Client: The target is a zinc finger CGNR domain-containing protein from Actinomycetes. How does an antibody grip a site where greasy loop residues lie among charges of both signs?

Target: MTTFRWHGGRLSVNFTATLGMRWGPVVERLREPADLARWFRDADMTGELVEVSAADLAEARDLREALYALFVGMSTDVSLVNRWLANPVPSGTLEVVSGKLTRLPPDTDARGLLGLVARDGADLLTGPWAHRIHECERPDCSLLFVDESRAGARRWCSMETCGARSKMARYRAAQPGT

Starting Fv: VH: QVQLVQSGAEVKKPGSSVKVSCKASGGNSKYQPFSWVRQAPGQGLEWMGWIKMIFGITNYAQKFQGRVIITADESSNTAYMELNSLKSEDTAVYYCAKWEYKYDSGSPGYVLWQNIIWGQGTMVTVSS VL: DIVLTQTPLSLPVSLGDQASISCRSSQSLLNSDGISFLHWYLQKPGQSPKLLIYKASNRASGVPDRFSGSGSGTDFTLKISRVEAEDLGVYFCSQTDSANRMTFGAGTKLELK

Structure prediction before any mutation:
């Protein structure tokens, strides 16, 4: 089972990490529709696995590469992202569960979830952190991250995990049967 | 498909420098590194270093550290390898290389191919 | 530093023979996804290397299915089920590490007896 990477600091940046070893030969972490369904769940975008078609997967990869190209300054073509932004998506809701605020994921399909990823990307690109999207300077890491440090000079994505750990998988593994 | 075209053969004297160019055309990915690999006559392949053009980041093989400088011009999609203080043992064919991949448009979820694309090679001869 | 050791260095064959070439790495080539970044090339005289196999067992586009790669971690094998004249040349194993640095084996010359 493919292990996703979660150290980008944003949903959309973590989405670009689903293609690994980008300098080649690449490692595709979204190999089949079930991988994308699992990514949505592990990103806390859904409670249950949503249905993902082969067409949804193809569109997800296209969105991923369009976002990546914008993040690293290889492109200024916003047309594909704008097509995703044009799709309406329902927002999630809040609920109180055992005295704790819990975000309930939106009741939407794979296209709606990709729309939320595209919106996160657009917010990042137009927000105060847009110039802070960096590639990890370790020669053995290709991950993008958002540098939220005061000086804007952070050079590495994480000392803990220039690697394959899933923040969402560790969170789920830490809560067995409660 | 990316195509890599290198500059022409060069004859150099010991102690001088050589700068070989590698221009990429076609393909859509500038984030893949340009790697430089050489091959002395009758010998194996030696990796020299790479550059990630869009980030300006380089990595050099230890053997060439201090003698090799790899640069790039993003506007022309061209990488350069400069080797200084040439010796006769630097006589070799110098290659650039770049990975590329493509998904099969008829079979979503299947990577049609990955390949490493090589330039044609540049013969550098170092003789007095 | 990773060292790749190929055996044999010379492999005389008759056309139609099976051929097998070994590559052993001084360190594991597995990445965090459990994939071994070991590649095989054929170089014919006067030509650039041509990729045959990437990531241990994947054939590059246009490579005939008589070529197969196997192995994981430190020990790898390239097999040719039925050698043809166009298969003659020098075979290199190569690795790419997590920093996309390359190393190459010394090569195996596949030649007619």
């Amino acid at each position: 089972m493919t292990t996703f990477r979660w150290h980008g600091g944003r949903l959309s940046v973590n989405f670009t990490a689903t293609l690994g070893m980008r300098w080649g030969p690449v490692v595709e972490r979204l190999r089949e529709p079930a991988d994308l369904a699992r990514w949505f769940r592990d990103a806390d975008m859904t409670g249950e696995l949503v249905e993902v078609s082969a067409a949804d997967l193809a569109e997800a990869r296209d969105l991923r590469e369009a976002l990546y190209a914008l993040f690293v300054g290889m492109s200024t073509d916003v047309s594909l992202v704008n097509r995703w932004l044009a799709n309406p998506v329902p927002s999630g809701t809040l609920e109180v569960v055992s005295g704790k605020l819990t975000r309930l994921p939106p009741d939407t399909d794979a296209r709606g979830l990709l729309g939320l990823v595209a919106r996160d990307g657009a917010d990042l690109l137009t927000g105060p952190w847009a110039h802070r999207i960096h590639e990890c300077e370790r020669p053995d890491c290709s991950l993008l991250f958002v540098d939220e440090s005061r000086a804007g000079a952070r050079r590495w994505c994480s000392m803990e995990t220039c690697g394959a750990r899933s923040k969402m998988a560790r969170y789920r593994a830490a809560q067995p049967g409660t | 498909q990316v195509q890599l075209v290198q500059s022409g053969a060069e004859v150099k004297k010991p102690g001088s420098s050589v700068k070989v160019s590698c221009k990429a055309s076609g393909g859509n990915s500038k984030y893949q590194p340009f790697s430089w690999v050489r091959q002395a006559p009758g010998q194996g392949l030696e990796w020299m270093g790479w550059i990630k053009m869009i980030f300006g980041i380089t990595n050099y093989a230890q053997k060439f550290q201090g003698r090799v400088i790899i640069t790039a011009d993003e506007s022309s999609n061209t990488a350069y390898m400069e080797l200084n203080s040439l010796k006769s043992e630097d006589t070799a064919v110098y290659y650039c290389a770049k990975w590329e991949y493509k998904y099969d448009s008829g079979s979503p979820g299947y990577v049609l191919w990955q390949n490493i694309i090589w330039g044609q090679g540049t013969m550098v001869t170092v003789s007095s | 530093d990773i060292v790749l050791t190929q055996t044999p260095l010379s492999l005389p064959v008759s056309l139609g023979d099976q051929a097998s070439i070994s590559c052993r790495s001084s360190q594991s080539l597995l990445n965090s996804d459990g994939i071994s970044f070991l590649h095989w090339y054929l170089q014919k005289p006067g030509q650039s290397p041509k990729l045959l196999i990437y990531k241990a067992s994947n054939r590059a586009s246009g490579v005939p299915d008589r070529f197969s790669g196997s192995g994981s971690g430190t020990d790898f094998t390239l097999k040719i089920s039925r050698v043809e004249a166009e298969d003659l040349g020098v075979y290199f194993c190569s690795q790419t590490d997590s920093a996309n640095r390359m190393t190459f084996g010394a090569g195996t010359k596949l030649e007619l007896k």

Consultant: It must cover the nonpolar surface while giving partners to polar groups that lose their water. Every structure and outcome here is computed, not measured. H: and L: mark the binder's heavy and light chains, target residues have no prefix, and numbering is sequential along each chain.

Client: L:D33 forms salt bridges with R5 and R29 and touches V27, while L:A99 rests on P139. Would L:D33S with L:A99S strengthen the grip?

Consultant: No, the predicted grip weakens, so the start remains the incumbent. Both serines only graze the target, and the binder shifts. Lost charge pairing is a likely cause, though the edits are not separated.

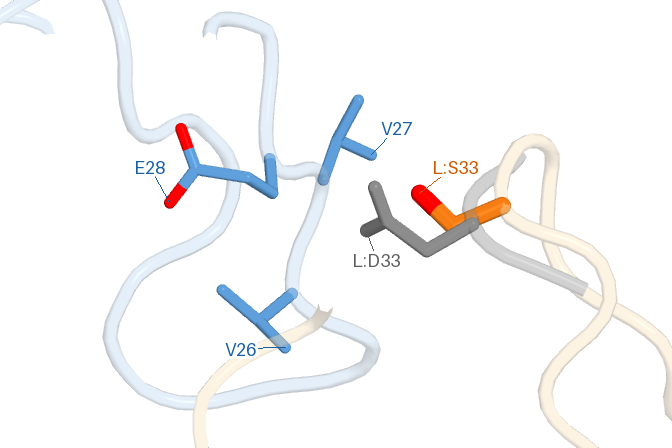
L:D33S near V26, V27 and E28, with the old binder overlaid on the new pose; old side chains are gray, new ones orange and target residues blue. Each close-up shows one of several predicted models, with close polar atoms joined by dashes; the text counts only contacts that most of the models share.

Client: H:S29 has no steady contact. Is H:S29Y an improvement or a regression?

Consultant: Neither; it is predicted to perform on par and is not kept. The tyrosine finds no lasting partner either.

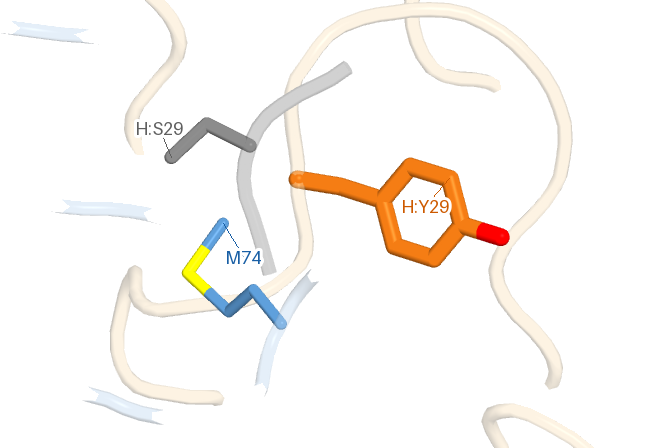
H:S29Y with target M74.

Client: H:P33 lies against W23, and H:F55 against V72 and E135. Is binding better with H:P33V and H:F55R?

Consultant: No, it is predicted to be worse. Valine still meets W23, and arginine reaches H134, the E135 backbone and the charge of E137. But the binder moves and H:Q32 loses R22 and W23, which may outweigh the new salt bridge.

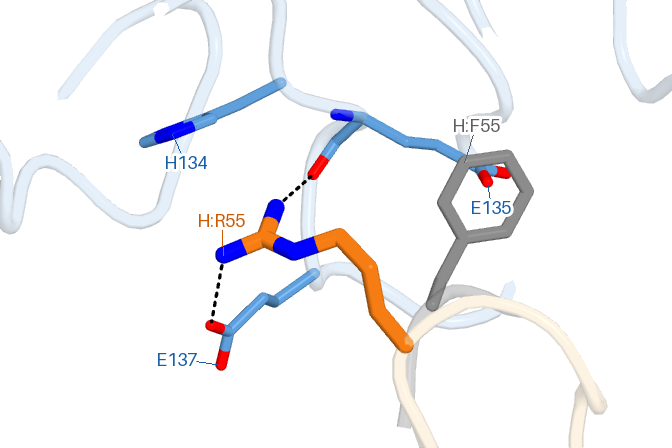
H:F55R near H134, E135 and E137, with the old binder overlaid on the new pose.

Client: L:K55 touches P25 and hydrogen-bonds to the V26 backbone; L:A99 touches P139. True or false: L:K55A with L:A99Y makes a weaker binder.

Consultant: False; predicted binding barely shifts, and the incumbent stays. Alanine loses the lysine's contacts, while tyrosine covers R138 and P139. A loss and a gain may cancel, or both may be small.

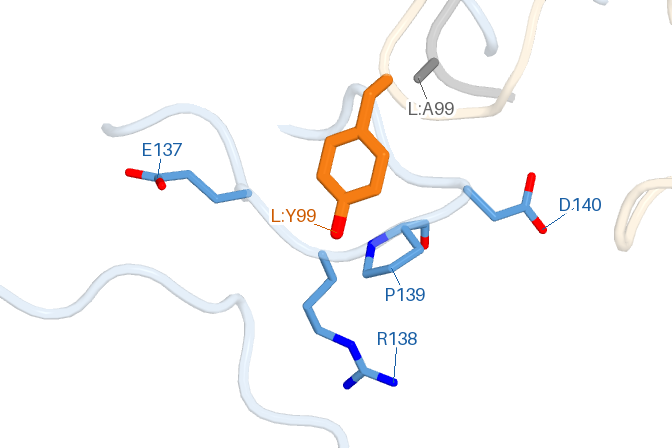
L:A99Y beside E137, R138, P139 and D140.

Client: H:Y110, in CDR-H3, only brushes R61. Is the H:Y110N mutant a weaker or stronger partner?

Consultant: Stronger, the prediction suggests, and it becomes the incumbent. Asparagine merely grazes A54 and R61, so the contacts do not explain the gain. A small polar group may sit more easily beside this charged helix.

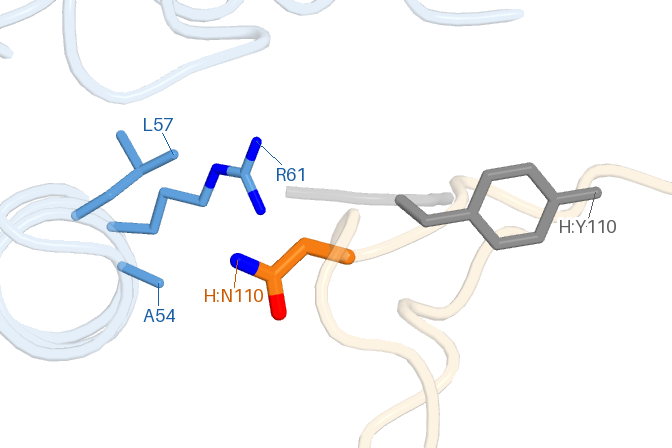
H:Y110N near A54, L57 and R61.

Client: H:Y101 nestles against L19 and V26. What does H:Y101S do to the strength of the complex?

Consultant: It weakens the modelled complex, so tyrosine stays. Serine hardly reaches V26, and H:Y103 loses its hydrogen bond to E28, although the loop gains bonds to D62. The ring probably both covers nonpolar surface and positions its neighbours.

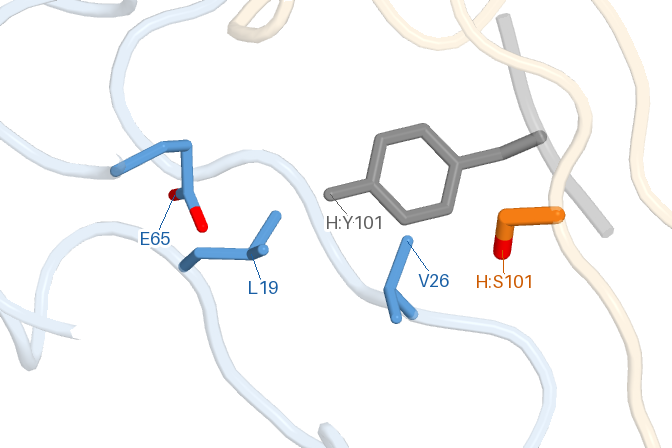
H:Y101S with L19, V26 and E65.

Client: H:Y31 now touches Y68 and M74, while H:Q32 touches W23 and bonds to the backbones of R22 and G24. Would H:Y31R with H:Q32R tighten the grip?

Consultant: Yes, predicted binding strengthens, and both are carried forward. H:R31 keeps M74, and H:R32 keeps the R22 backbone bond. No new contact explains the gain, though positive charge may suit nearby acidic residues.

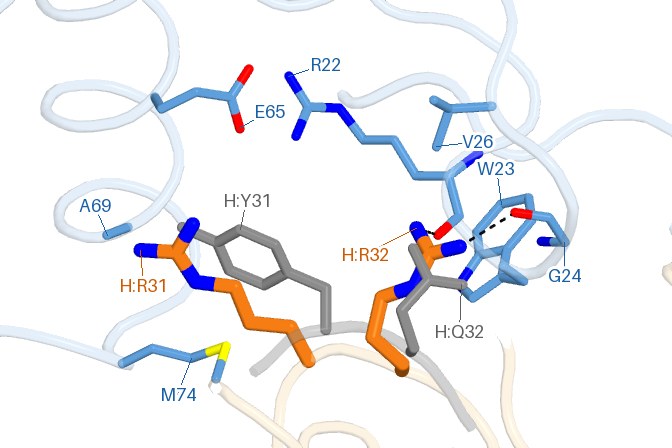
H:Y31R and H:Q32R with target residues including R22, W23, G24, E65 and M74.

Client: H:P108 has no stable contact at this stage; H:Q114 touches P25 and V26 and bonds to the V26 backbone. Is H:P108S with H:Q114E an improvement or a regression?

Consultant: A predicted improvement, and the new incumbent. Serine stays free, and glutamate keeps the V26 contacts. Elsewhere, H:N110 gains hydrogen bonds to R61, and H:F55 meets W23. CDR-H3 may be better seated, but neither edit can take sole credit.

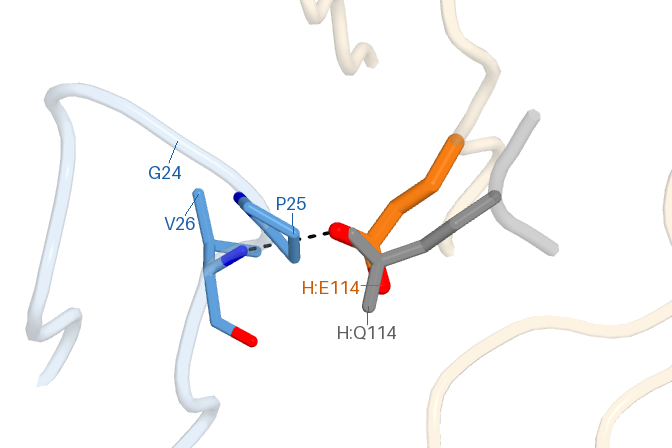
H:Q114E beside G24, P25 and V26.

Client: H:N28 skims M74, and L:D33 still pairs with R5 and R29. Does a mutant with H:N28Y and L:D33S bind better?

Consultant: No, worse in the prediction. Tyrosine settles against M74, but serine gives up both salt bridges. Two weaker predictions now share L:D33S, which points toward the missing carboxylate.

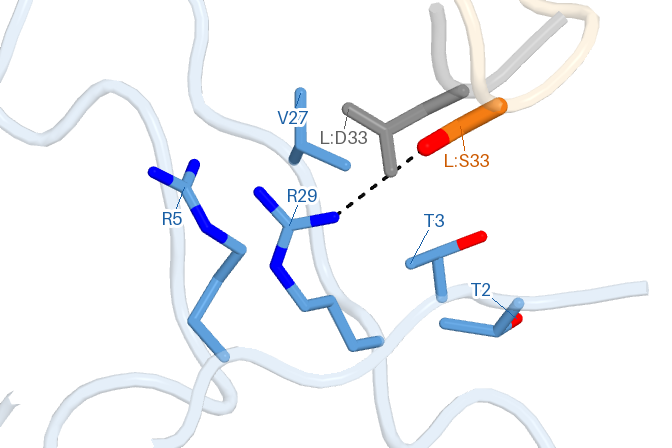
L:D33S with T2, T3, R5, V27 and R29.

Client: L:K55 bonds to the V26 backbone. True or false: L:K55R makes a weaker binder.

Consultant: True, it is predicted to be far weaker, so lysine stays. Arginine keeps that bond, but L:D33 loses R5 and H:N110 loses its backbone bond to R61. Since alanine is tolerated here alongside L:A99Y, the likelier trouble is extra bulk disturbing nearby loops.

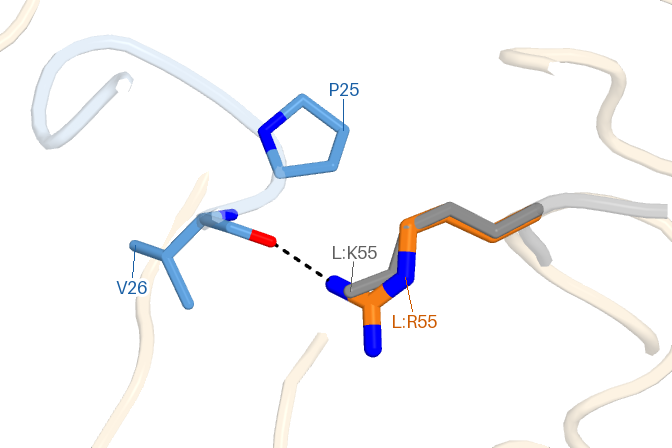
L:K55R next to P25 and V26.

Client: L:I35 leans on V27. Is the L:I35L mutant a weaker or stronger partner?

Consultant: Apparently neither, as modelled, and isoleucine stays. Leucine also touches V27, so either aliphatic shape seems adequate.

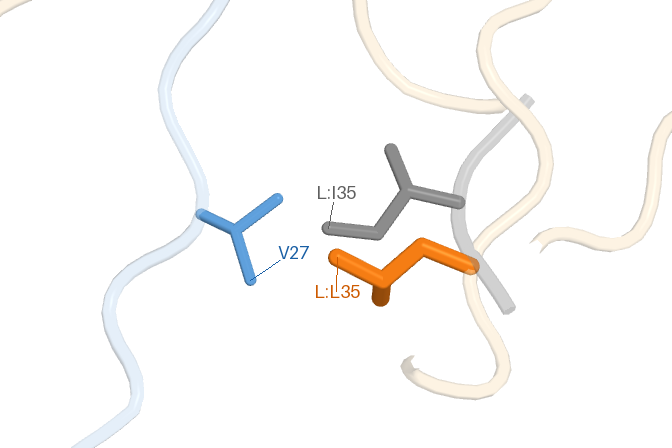
L:I35L beside V27.

Client: H:R31 now touches V72 and M74, bonds to the V72 backbone and forms a salt bridge with E135. What does H:R31Y do to the complex?

Consultant: It weakens computed binding, so arginine stays. Tyrosine lies against W23, Y68 and M74 but cannot supply the charge, and H:K52 pairs with E135 instead. This single reversal shows that H:R31 helps in this background, probably through its polar contacts.

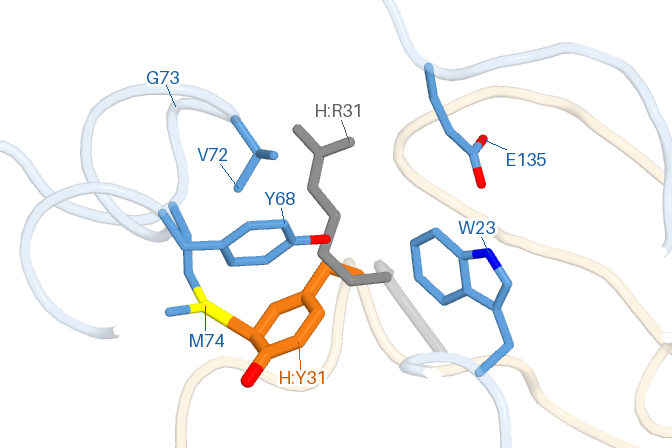
H:R31Y among W23, Y68, V72, G73, M74 and E135.

Client: H:N59 grazes P139, and L:F37 covers M21, P25 and V27. Would H:N59Y with L:F37Y strengthen the grip?

Consultant: No, the expected grip is weaker. H:Y59 rests on P139, and L:Y37 keeps P25 and bonds to the V26 backbone, but loses M21 and V27. H:I54 and H:F55 also leave W23. The lost nonpolar contact may cost more than the hydrogen bond repays.

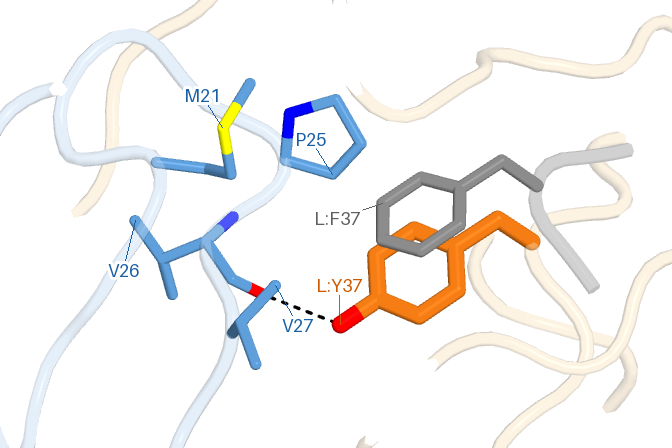
L:F37Y with M21, P25, V26 and V27.

Client: L:D33 holds R5, R29 and V27, and L:T96 touches P25. Is L:D33A with L:T96I an improvement or a regression?

Consultant: A large predicted regression, so neither is kept. Isoleucine still touches P25, but alanine has no steady partner. The binder shifts, and H:W99 loses P25. Removing the aspartate is again the suspect, though it is never tested alone.

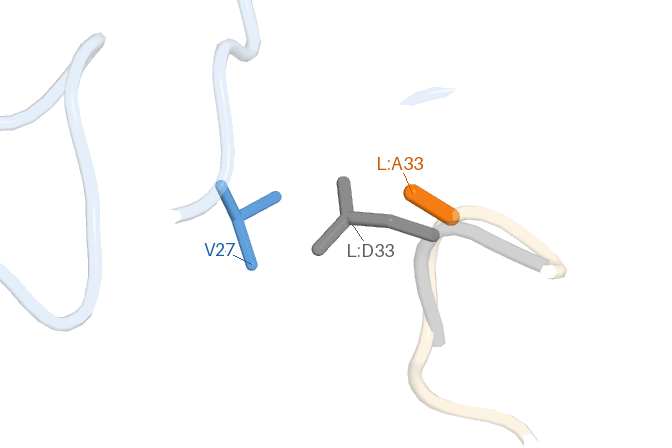
L:D33A near V27, with the old binder overlaid on the new pose.

Client: Which design comes out best overall?

Consultant: The one carrying H:Y31R, H:Q32R, H:P108S, H:Y110N and H:Q114E. It is predicted to bind far better than the start, with moderate confidence in the modelled interface.

Its sequence: VH: QVQLVQSGAEVKKPGSSVKVSCKASGGNSKRRPFSWVRQAPGQGLEWMGWIKMIFGITNYAQKFQGRVIITADESSNTAYMELNSLKSEDTAVYYCAKWEYKYDSGSSGNVLWENIIWGQGTMVTVSS VL: DIVLTQTPLSLPVSLGDQASISCRSSQSLLNSDGISFLHWYLQKPGQSPKLLIYKASNRASGVPDRFSGSGSGTDFTLKISRVEAEDLGVYFCSQTDSANRMTFGAGTKLELK

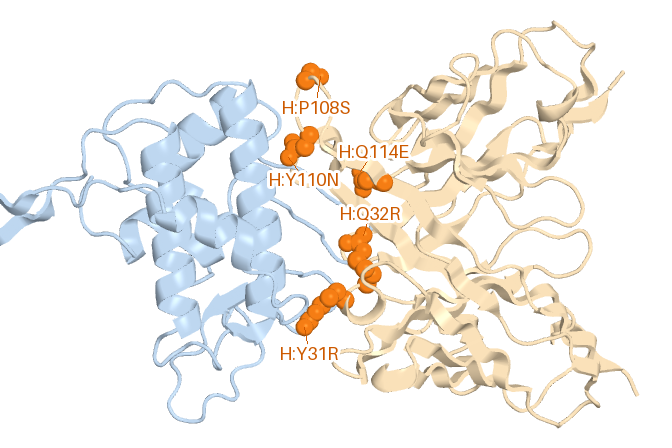
The final complex, with the target pale blue, the binder pale orange and side chains that differ from the start as orange spheres.

Client: So what does this target want from a binder?

Consultant: The predictions favor nonpolar cover for the stretch from L19 to V27: aromatic rings at H:W99, H:Y101 and L:F37, an aliphatic residue at L:35, and H:P33, H:I54 and H:F55 around W23. H:R32, H:E114 and L:K55 hydrogen-bond to that stretch's backbone.

Around it, they favor matched charges, with aspartate at L:33 facing R5 and R29, and arginine at H:31 facing E135. Beside the R61 helix, they prefer asparagine to tyrosine at H:110.

They argue against serine at H:101, arginine at L:55 and, on the evidence of paired edits, removing the charge at L:33. A new hydrogen bond or salt bridge deserves caution when it comes at the expense of existing contacts.